# Nanobody variants against a DUF2007 domain-containing protein

A glutamate on a β-strand is the most distinctive residue of this site, meeting side chains from both CDR1 and CDR3 of the starting nanobody. It belongs to the target, a DUF2007 domain-containing protein from Actinomycetota, of which the sequence below may be a single domain.

Target sequence: MPWPRFRKPAPKEDPDVSVDDPRLDGWETVSTFEDRATAVAWRDRLRELGVAASCVADRPLDRFGRGDVYLVVPPDQWSRANEIVENLE

Starting nanobody (VHH): QVQLVESGGGVVQPGRSLRLSCAASGFTRKIVRMGWYRQAPGKQRELVASIYSGGGYTNYADSVKGRFTISRDNSKNTMYLQMNSLKPEDTAVYYCATDTSPTAREYRYWGQGTQVTVSS

In silico complex, binder last:
């Protein structure tokens, strides 16, 4: 639902899905998802296994958590993360 | 080694069409951002069209909307730009660009470019 605003809309903040976080610049994609909940669950699974995983989007998700979400990892952890994701189905 | 190869450029009359191709090879990670940029002599390079792999989201410069269509064929690791109703203002070197990170501010991988010239 778009709110009527008297100033330019600010990006919606999501504690689990970043839109523009320079600390994640250059992180590599392991998987993509169409909803927040699935992406965050995989992020948490990777973190439990020692991978520094994050969820990012190219634009804010809708209020139902729908939109393109990228599961990203540091470049040096990509191969490890990819093996985990492929083996856990 | 990572490589992007553009093809399909040429000289055409106004109102005609061209289809550009960009073939990517040597990538082991997923390409998640792909785009076409163009640069006319003496001008800054500008985004023409981009496509993201996640949900098929596409974006176009206002000057090409309704005339140009970006698409990709993931089975061939190839991106296309269909350019219809070409105008002299579309004359430029067209560059393919890609990245495997959705967060990079600039595309890291670029082709050598293909010339498109629209003139009578």

The structures and the effect of every mutation come from computational prediction, not from measurement. Residues are numbered sequentially along each chain, without an antibody numbering scheme.

At the start, binder R29 in CDR1 lies against target E28 and W78, while CDR2 faces the target loop holding D58 and R59. In CDR3, T100 pairs its backbone with target T29, and P102 rests on target V56, Y70 and V72. Each trial mutates the baseline, meaning the best binder so far.

## Trial 1: R29->I, K30->S, Y52->F

R29->I and K30->S in CDR1, with Y52->F in CDR2, are predicted to impair binding severely. In the baseline, R29 forms a salt bridge with target E28 and a hydrogen bond to the backbone of target P75, K30 grazes target V30 and S31, and Y52 rests on target D58. The variant cannot be placed reliably. Isoleucine cannot supply the arginine's polar contacts, a plausible cause, though no mutation is tested alone.

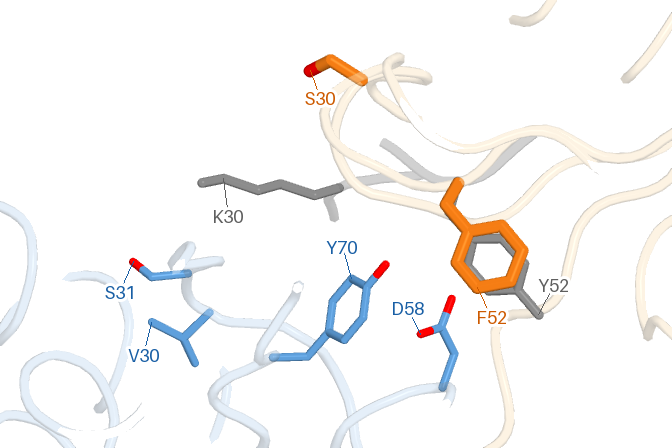
Y52->F and K30->S laid onto the baseline pose near target V30, S31, D58 and Y70, with old side chains gray, new ones orange and target residues blue. The close-ups each come from a single predicted structure, whose polar contacts are dashed; the text goes by what most predictions agree on, which may be fewer bonds.

## Trial 2: V32->M, G54->S, T103->K

Combining V32->M, G54->S and T103->K, one in each CDR, is expected to hurt badly. V32 normally sits against target T29 and Y70, G54 skims target D68 and Y70, and T103 hydrogen-bonds to the target backbone at L24 and G26. Every replacement is larger and may crowd the interface, but there is no dependable pose to confirm this.

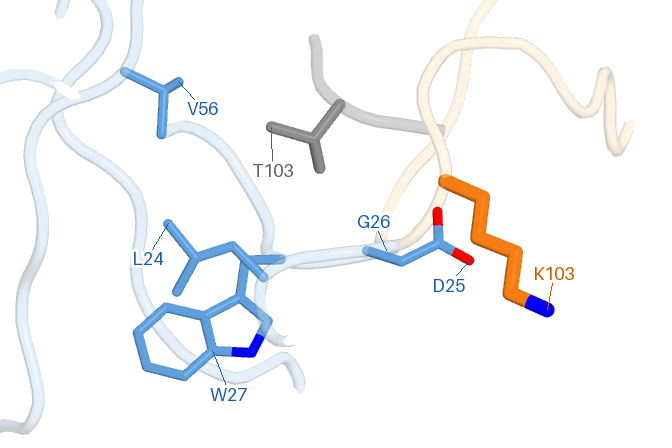
T103->K superimposed on the baseline pose, with target L24, D25, G26, W27 and V56.

## Trial 3: A104->R

A104->R in CDR3 is computed to be favorable and enters the baseline. The alanine only brushes target D25 and G26, whereas arginine lies against G26 and forms a salt bridge with target E28. Its reach and charge probably explain the gain, even though binder R108 loses its own bridge to E28 and binder R29 its hydrogen bond to target P75.

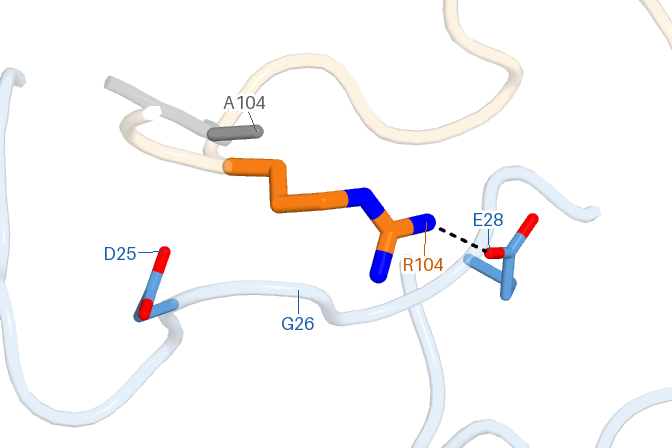
A104->R beside target D25, G26 and E28.

## Trial 4: G55->S

G55->S in CDR2 leaves predicted binding about the same and is not kept. A faint contact with target D68 becomes a hydrogen bond from the serine's backbone, while binder Y52 comes away from target Y70. The gain and the loss may cancel.

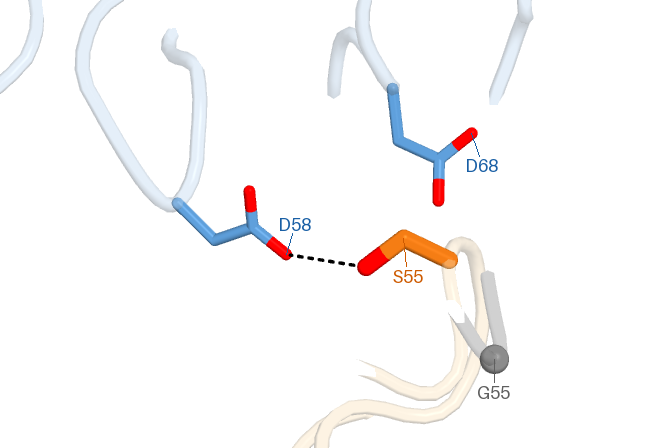
G55->S with target D58 and D68.

## Trial 5: T100->L, P102->H

The CDR3 pair T100->L and P102->H is computed to be highly unfavorable. T100 hydrogen-bonds to target E28 and T29, and P102 covers the hydrophobic patch of target V56, Y70 and V72. No trustworthy pose emerges for the variant. Leucine lacks the hydroxyl and histidine is bulkier and more polar than proline, so either could be responsible.

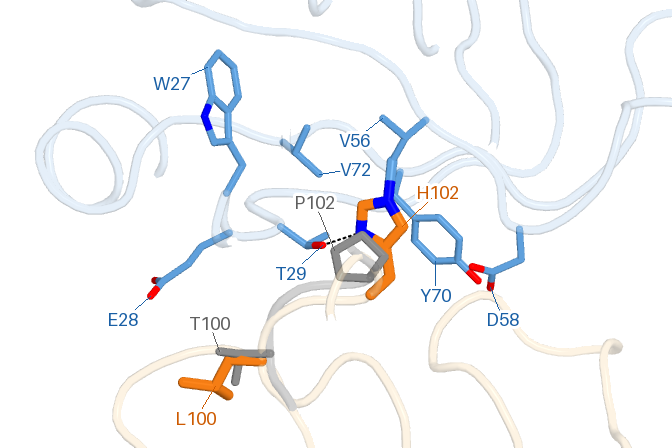
P102->H and T100->L among target residues including E28, T29, V56, Y70 and V72.

## Trial 6: Y52->L, G55->S

Together, Y52->L and G55->S in CDR2 are predicted to improve binding, and both carry forward. Leucine keeps the tyrosine's contact with target D58 but no longer presses on target Y70. S55 now hydrogen-bonds to target D68 through its side chain as well as its backbone. Since G55->S alone is neutral, the leucine appears to matter, perhaps by giving the loop room to settle against D68.

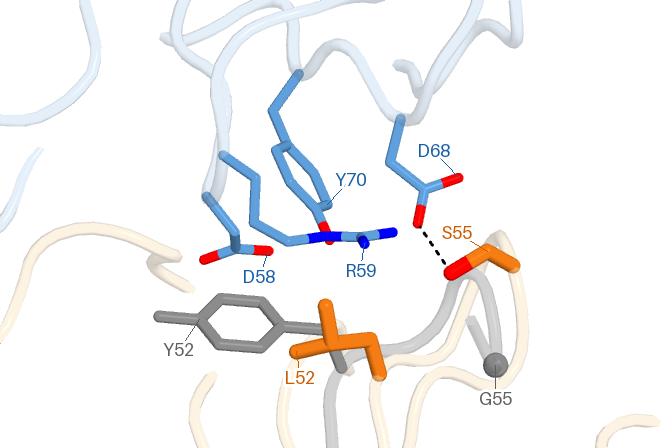
Y52->L and G55->S facing target D58, R59, D68 and Y70.

## Trial 7: G54->Y, Y57->R, R104->N

G54->Y and Y57->R in CDR2, plus R104->N in CDR3, are expected to help, and this variant becomes the baseline. Y54 reaches target T32. R57 lies along target R59 as the tyrosine does, but adds salt bridges to target D58 and D68, which may outweigh the nearby like charge. N104 trades the bridge to target E28 for a hydrogen bond to the backbone of target G26.

Elsewhere, binder R29 and K30 gain hydrogen bonds to the target backbone at P75 and V30, while binder L52 and S55 lose some contact. The credit cannot be assigned to one mutation.

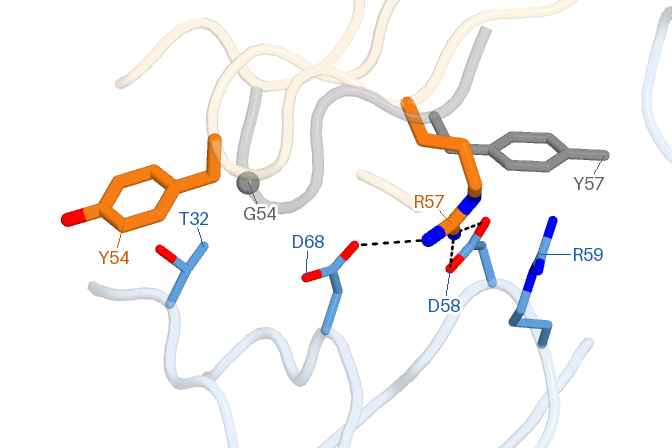
Y57->R and G54->Y with target T32, D58, R59 and D68.

## Trial 8: T28->L, R57->W

T28->L in CDR1 and R57->W in CDR2 are predicted to impair binding greatly. Leucine makes fuller contact with target W78 than threonine does. Tryptophan stays against target R59 but cannot form the salt bridges to target D58 and D68. That loss or the ring's bulk may be the cost, and a new bridge from binder R33 to D58 does not make up for it.

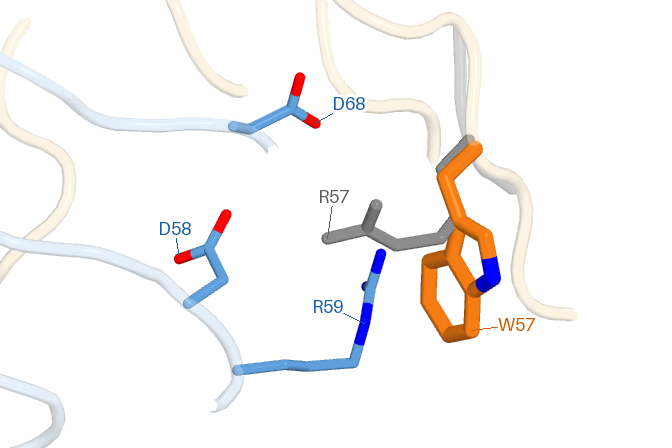
R57->W next to target D58, R59 and D68.

## Trial 9: Y54->N, R57->A, N59->L

The CDR2 mutations Y54->N, R57->A and N59->L are computed to be unfavorable. N54 stays on target T32 and adds a hydrogen bond to it, but A57 has no lasting target contact, and L59 gives up a marginal one with target M1. Binder K30 also loses its bond to target V30, while binder R33 bridges to target D58. Removing the contacts of R57 is a likely, though not isolated, cause.

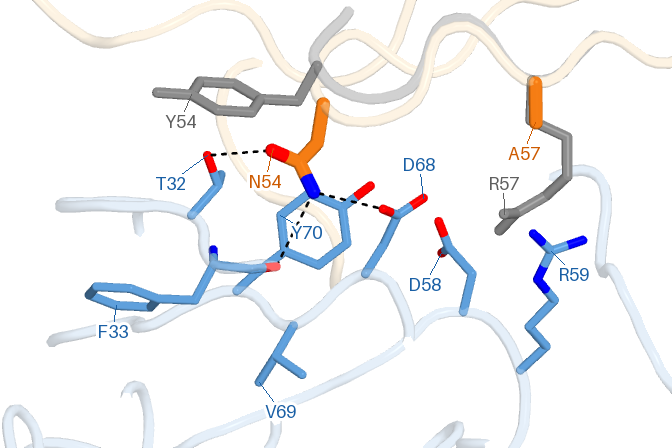
Y54->N and R57->A near target residues including T32, D58, R59 and D68.

## Trial 10: R57->Y

On its own, R57->Y in CDR2 is expected to hurt a great deal. Tyrosine still leans on target R59, but the salt bridges to target D58 and D68 disappear, and binder R29 eases away from target P75. New contacts from binder L52 and S55 to those aspartates do not compensate. This version of the loop seems to depend on the arginine.

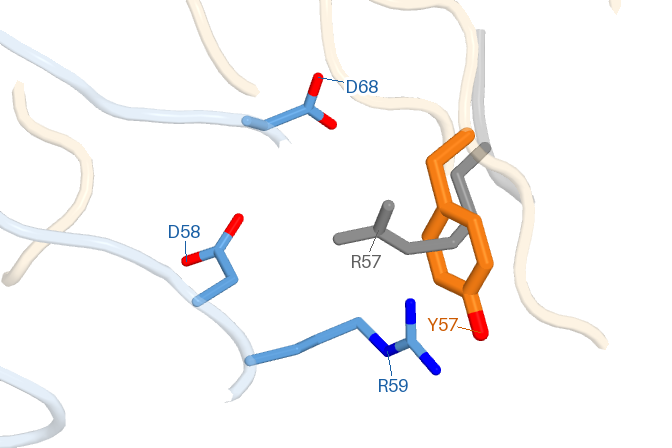
R57->Y with target D58, R59 and D68.

## Trial 11: S53->G, Y54->G

S53->G and Y54->G in CDR2 are predicted to improve binding and join the baseline. S53 has no consistent contact to lose, and Y54 gives up target T32. In exchange, the backbone of G53 hydrogen-bonds to target Y70, and those of G54 and S55 to target D68. Glycine's small size and conformational freedom probably let the main chain approach more closely.

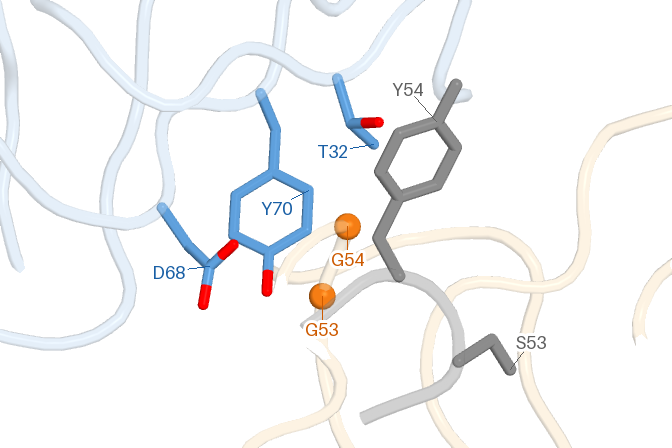
Y54->G and S53->G beside target T32, D68 and Y70.

## Trial 12: L52->Q, N104->L

L52->Q in CDR2 with N104->L in CDR3 is computed to be strongly unfavorable. L52 only skirts target D58, D68 and Y70, while N104 makes a hydrogen bond to the backbone of target G26 that a leucine side chain cannot. The variant's placement is uncertain, and these modest contacts do not readily explain so large a drop.

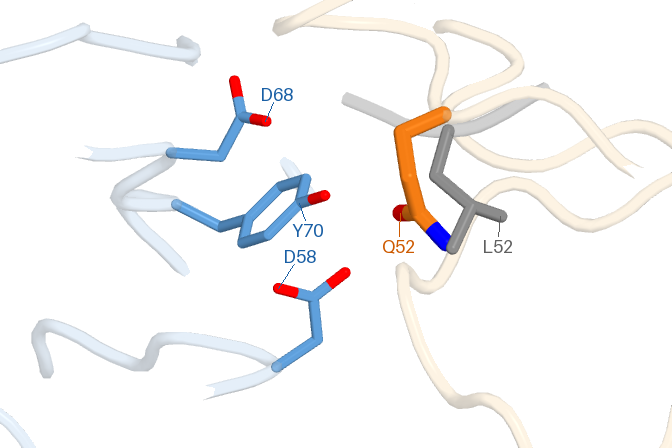
L52->Q overlaid on the baseline pose, with target D58, D68 and Y70.

## Trial 13: T100->R

The single CDR3 mutation T100->R is predicted to impair binding sharply. Arginine preserves the backbone pairing with target T29, replaces the hydrogen bond to target E28 with a salt bridge, and reaches target W78. However, binder R29 already occupies that area, and it loses its packing against E28 and its hold on target P75. The arginines appear to compete, so an attractive new contact comes at a neighbor's expense.

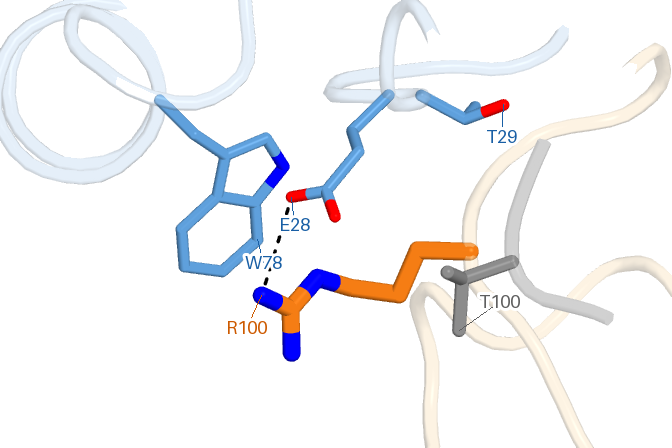
T100->R with target E28, T29 and W78.

## Trial 14: P102->Y, R105->H

In CDR3, P102->Y and R105->H are expected to hurt severely. Tyrosine keeps contact with target Y70 but leaves target V56 and V72 for A57 and D58, hydrogen-bonding to the latter. Histidine loses the salt bridges of R105 to target D20 and D25. Binder G53 and G54 also lose their backbone bonds, suggesting that the large ring disturbs CDR2, although the lost charge could matter as much.

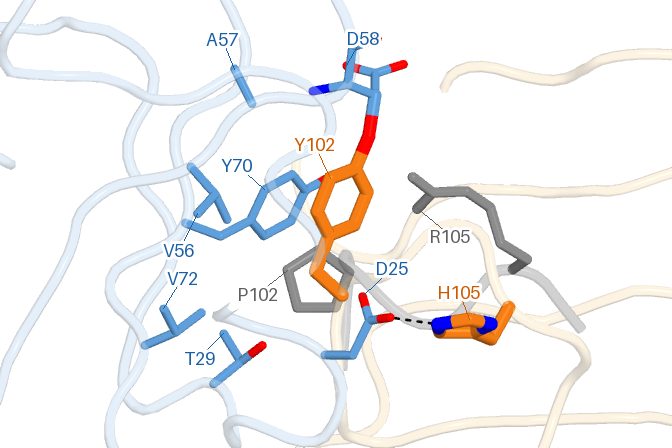
P102->Y and R105->H among target residues including D25, V56, D58, Y70 and V72.

## Trial 15: L52->W, R57->Q, T100->N

L52->W and R57->Q in CDR2, along with T100->N in CDR3, are computed to be very unfavorable. They add bulk near target Y70, remove the charge that pairs with target D58 and D68, and alter the side chain that bonds to target E28. With no reliable pose for the variant, these possible causes cannot be separated.

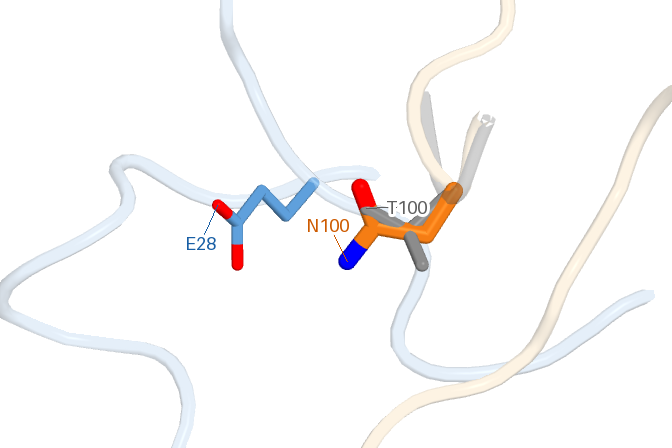
T100->N next to target E28.

## Trial 16: R57->Y

R57->Y, now in the loop containing G53 and G54, is expected to make little difference, and the baseline keeps arginine. Tyrosine again forfeits the salt bridges to target D58 and D68, but here it hydrogen-bonds to target R59 as well as resting on it. That bond, or the backbone anchoring gained with the glycines, may explain the contrast with trial 10.

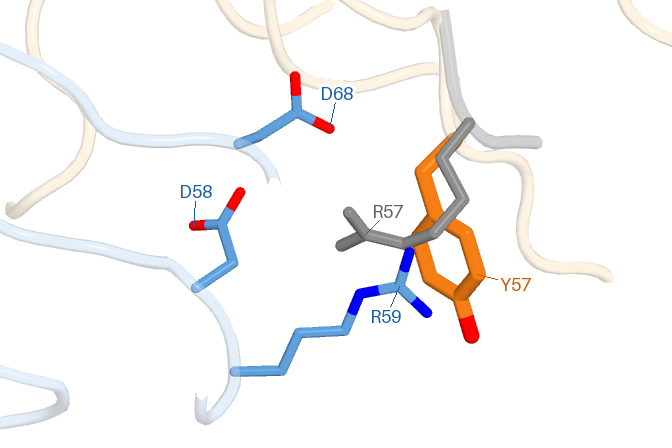
R57->Y beside target D58, R59 and D68.

## Trial 17: G53->L, S55->V

G53->L and S55->V in CDR2 are predicted to impair binding heavily. L53 loses the backbone bond to target Y70. V55 touches target D68 and keeps its backbone bond there, but has no hydroxyl to offer. Binder G54 loses its bond to D68, and binder T103 its bond to target G26. Branched hydrophobic side chains seem ill suited to this close, polar contact.

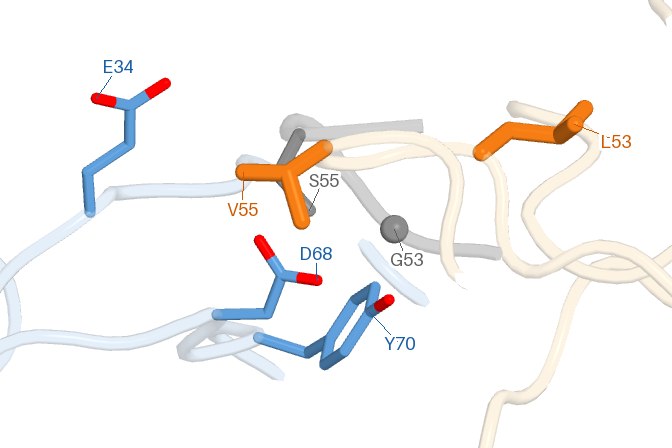
S55->V and G53->L with target E34, D68 and Y70.

## The best design

The variant from trial 11 ranks highest. It differs from the start by Y52->L, S53->G, G55->S, Y57->R and A104->N, and is predicted to bind far better, with a confidently modelled interface.

Final sequence: QVQLVESGGGVVQPGRSLRLSCAASGFTRKIVRMGWYRQAPGKQRELVASILGGSGRTNYADSVKGRFTISRDNSKNTMYLQMNSLKPEDTAVYYCATDTSPTNREYRYWGQGTQVTVSS

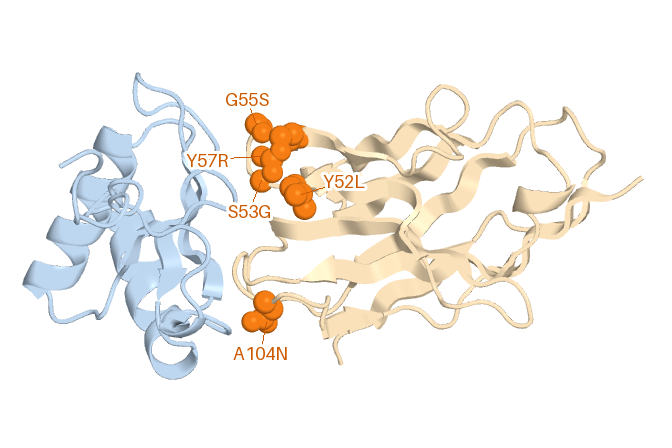
The final complex, with the target pale blue, the binder pale orange and side chains that differ from the start as orange spheres.

## What this target wants from a binder

The predictions favor a CDR3 with compact residues against the target's strands: T100 bonding to target E28 and T29, and P102 on target V56, Y70 and V72. Small polar side chains at binder S101, T103 and N104 bond to the target backbone between L24 and W27. Arginines meet the surrounding acids, with binder R105 at target D20 and D25, and binder R29 and R108 at target E28. In CDR1, K30 and V32 add contact with target V30, T29 and Y70. Most of these preferences rest on modelled contacts and combined mutations.

In CDR2, the predictions favor leucine at 52, glycines at 53 and 54, and serine at 55, a combination that brings the backbone to target D68 and Y70. Arginine at 57 pairs with target D58 and D68, and tyrosine matches it only in the loop with both glycines.

The predictions disfavor an arginine at binder position 100, where it seems to displace R29. Variants that enlarge binder positions 102 or 103, put hydrophobic side chains at 53 and 55, or remove R29 or R105 also fare poorly, though each of those mutations is tested only alongside others.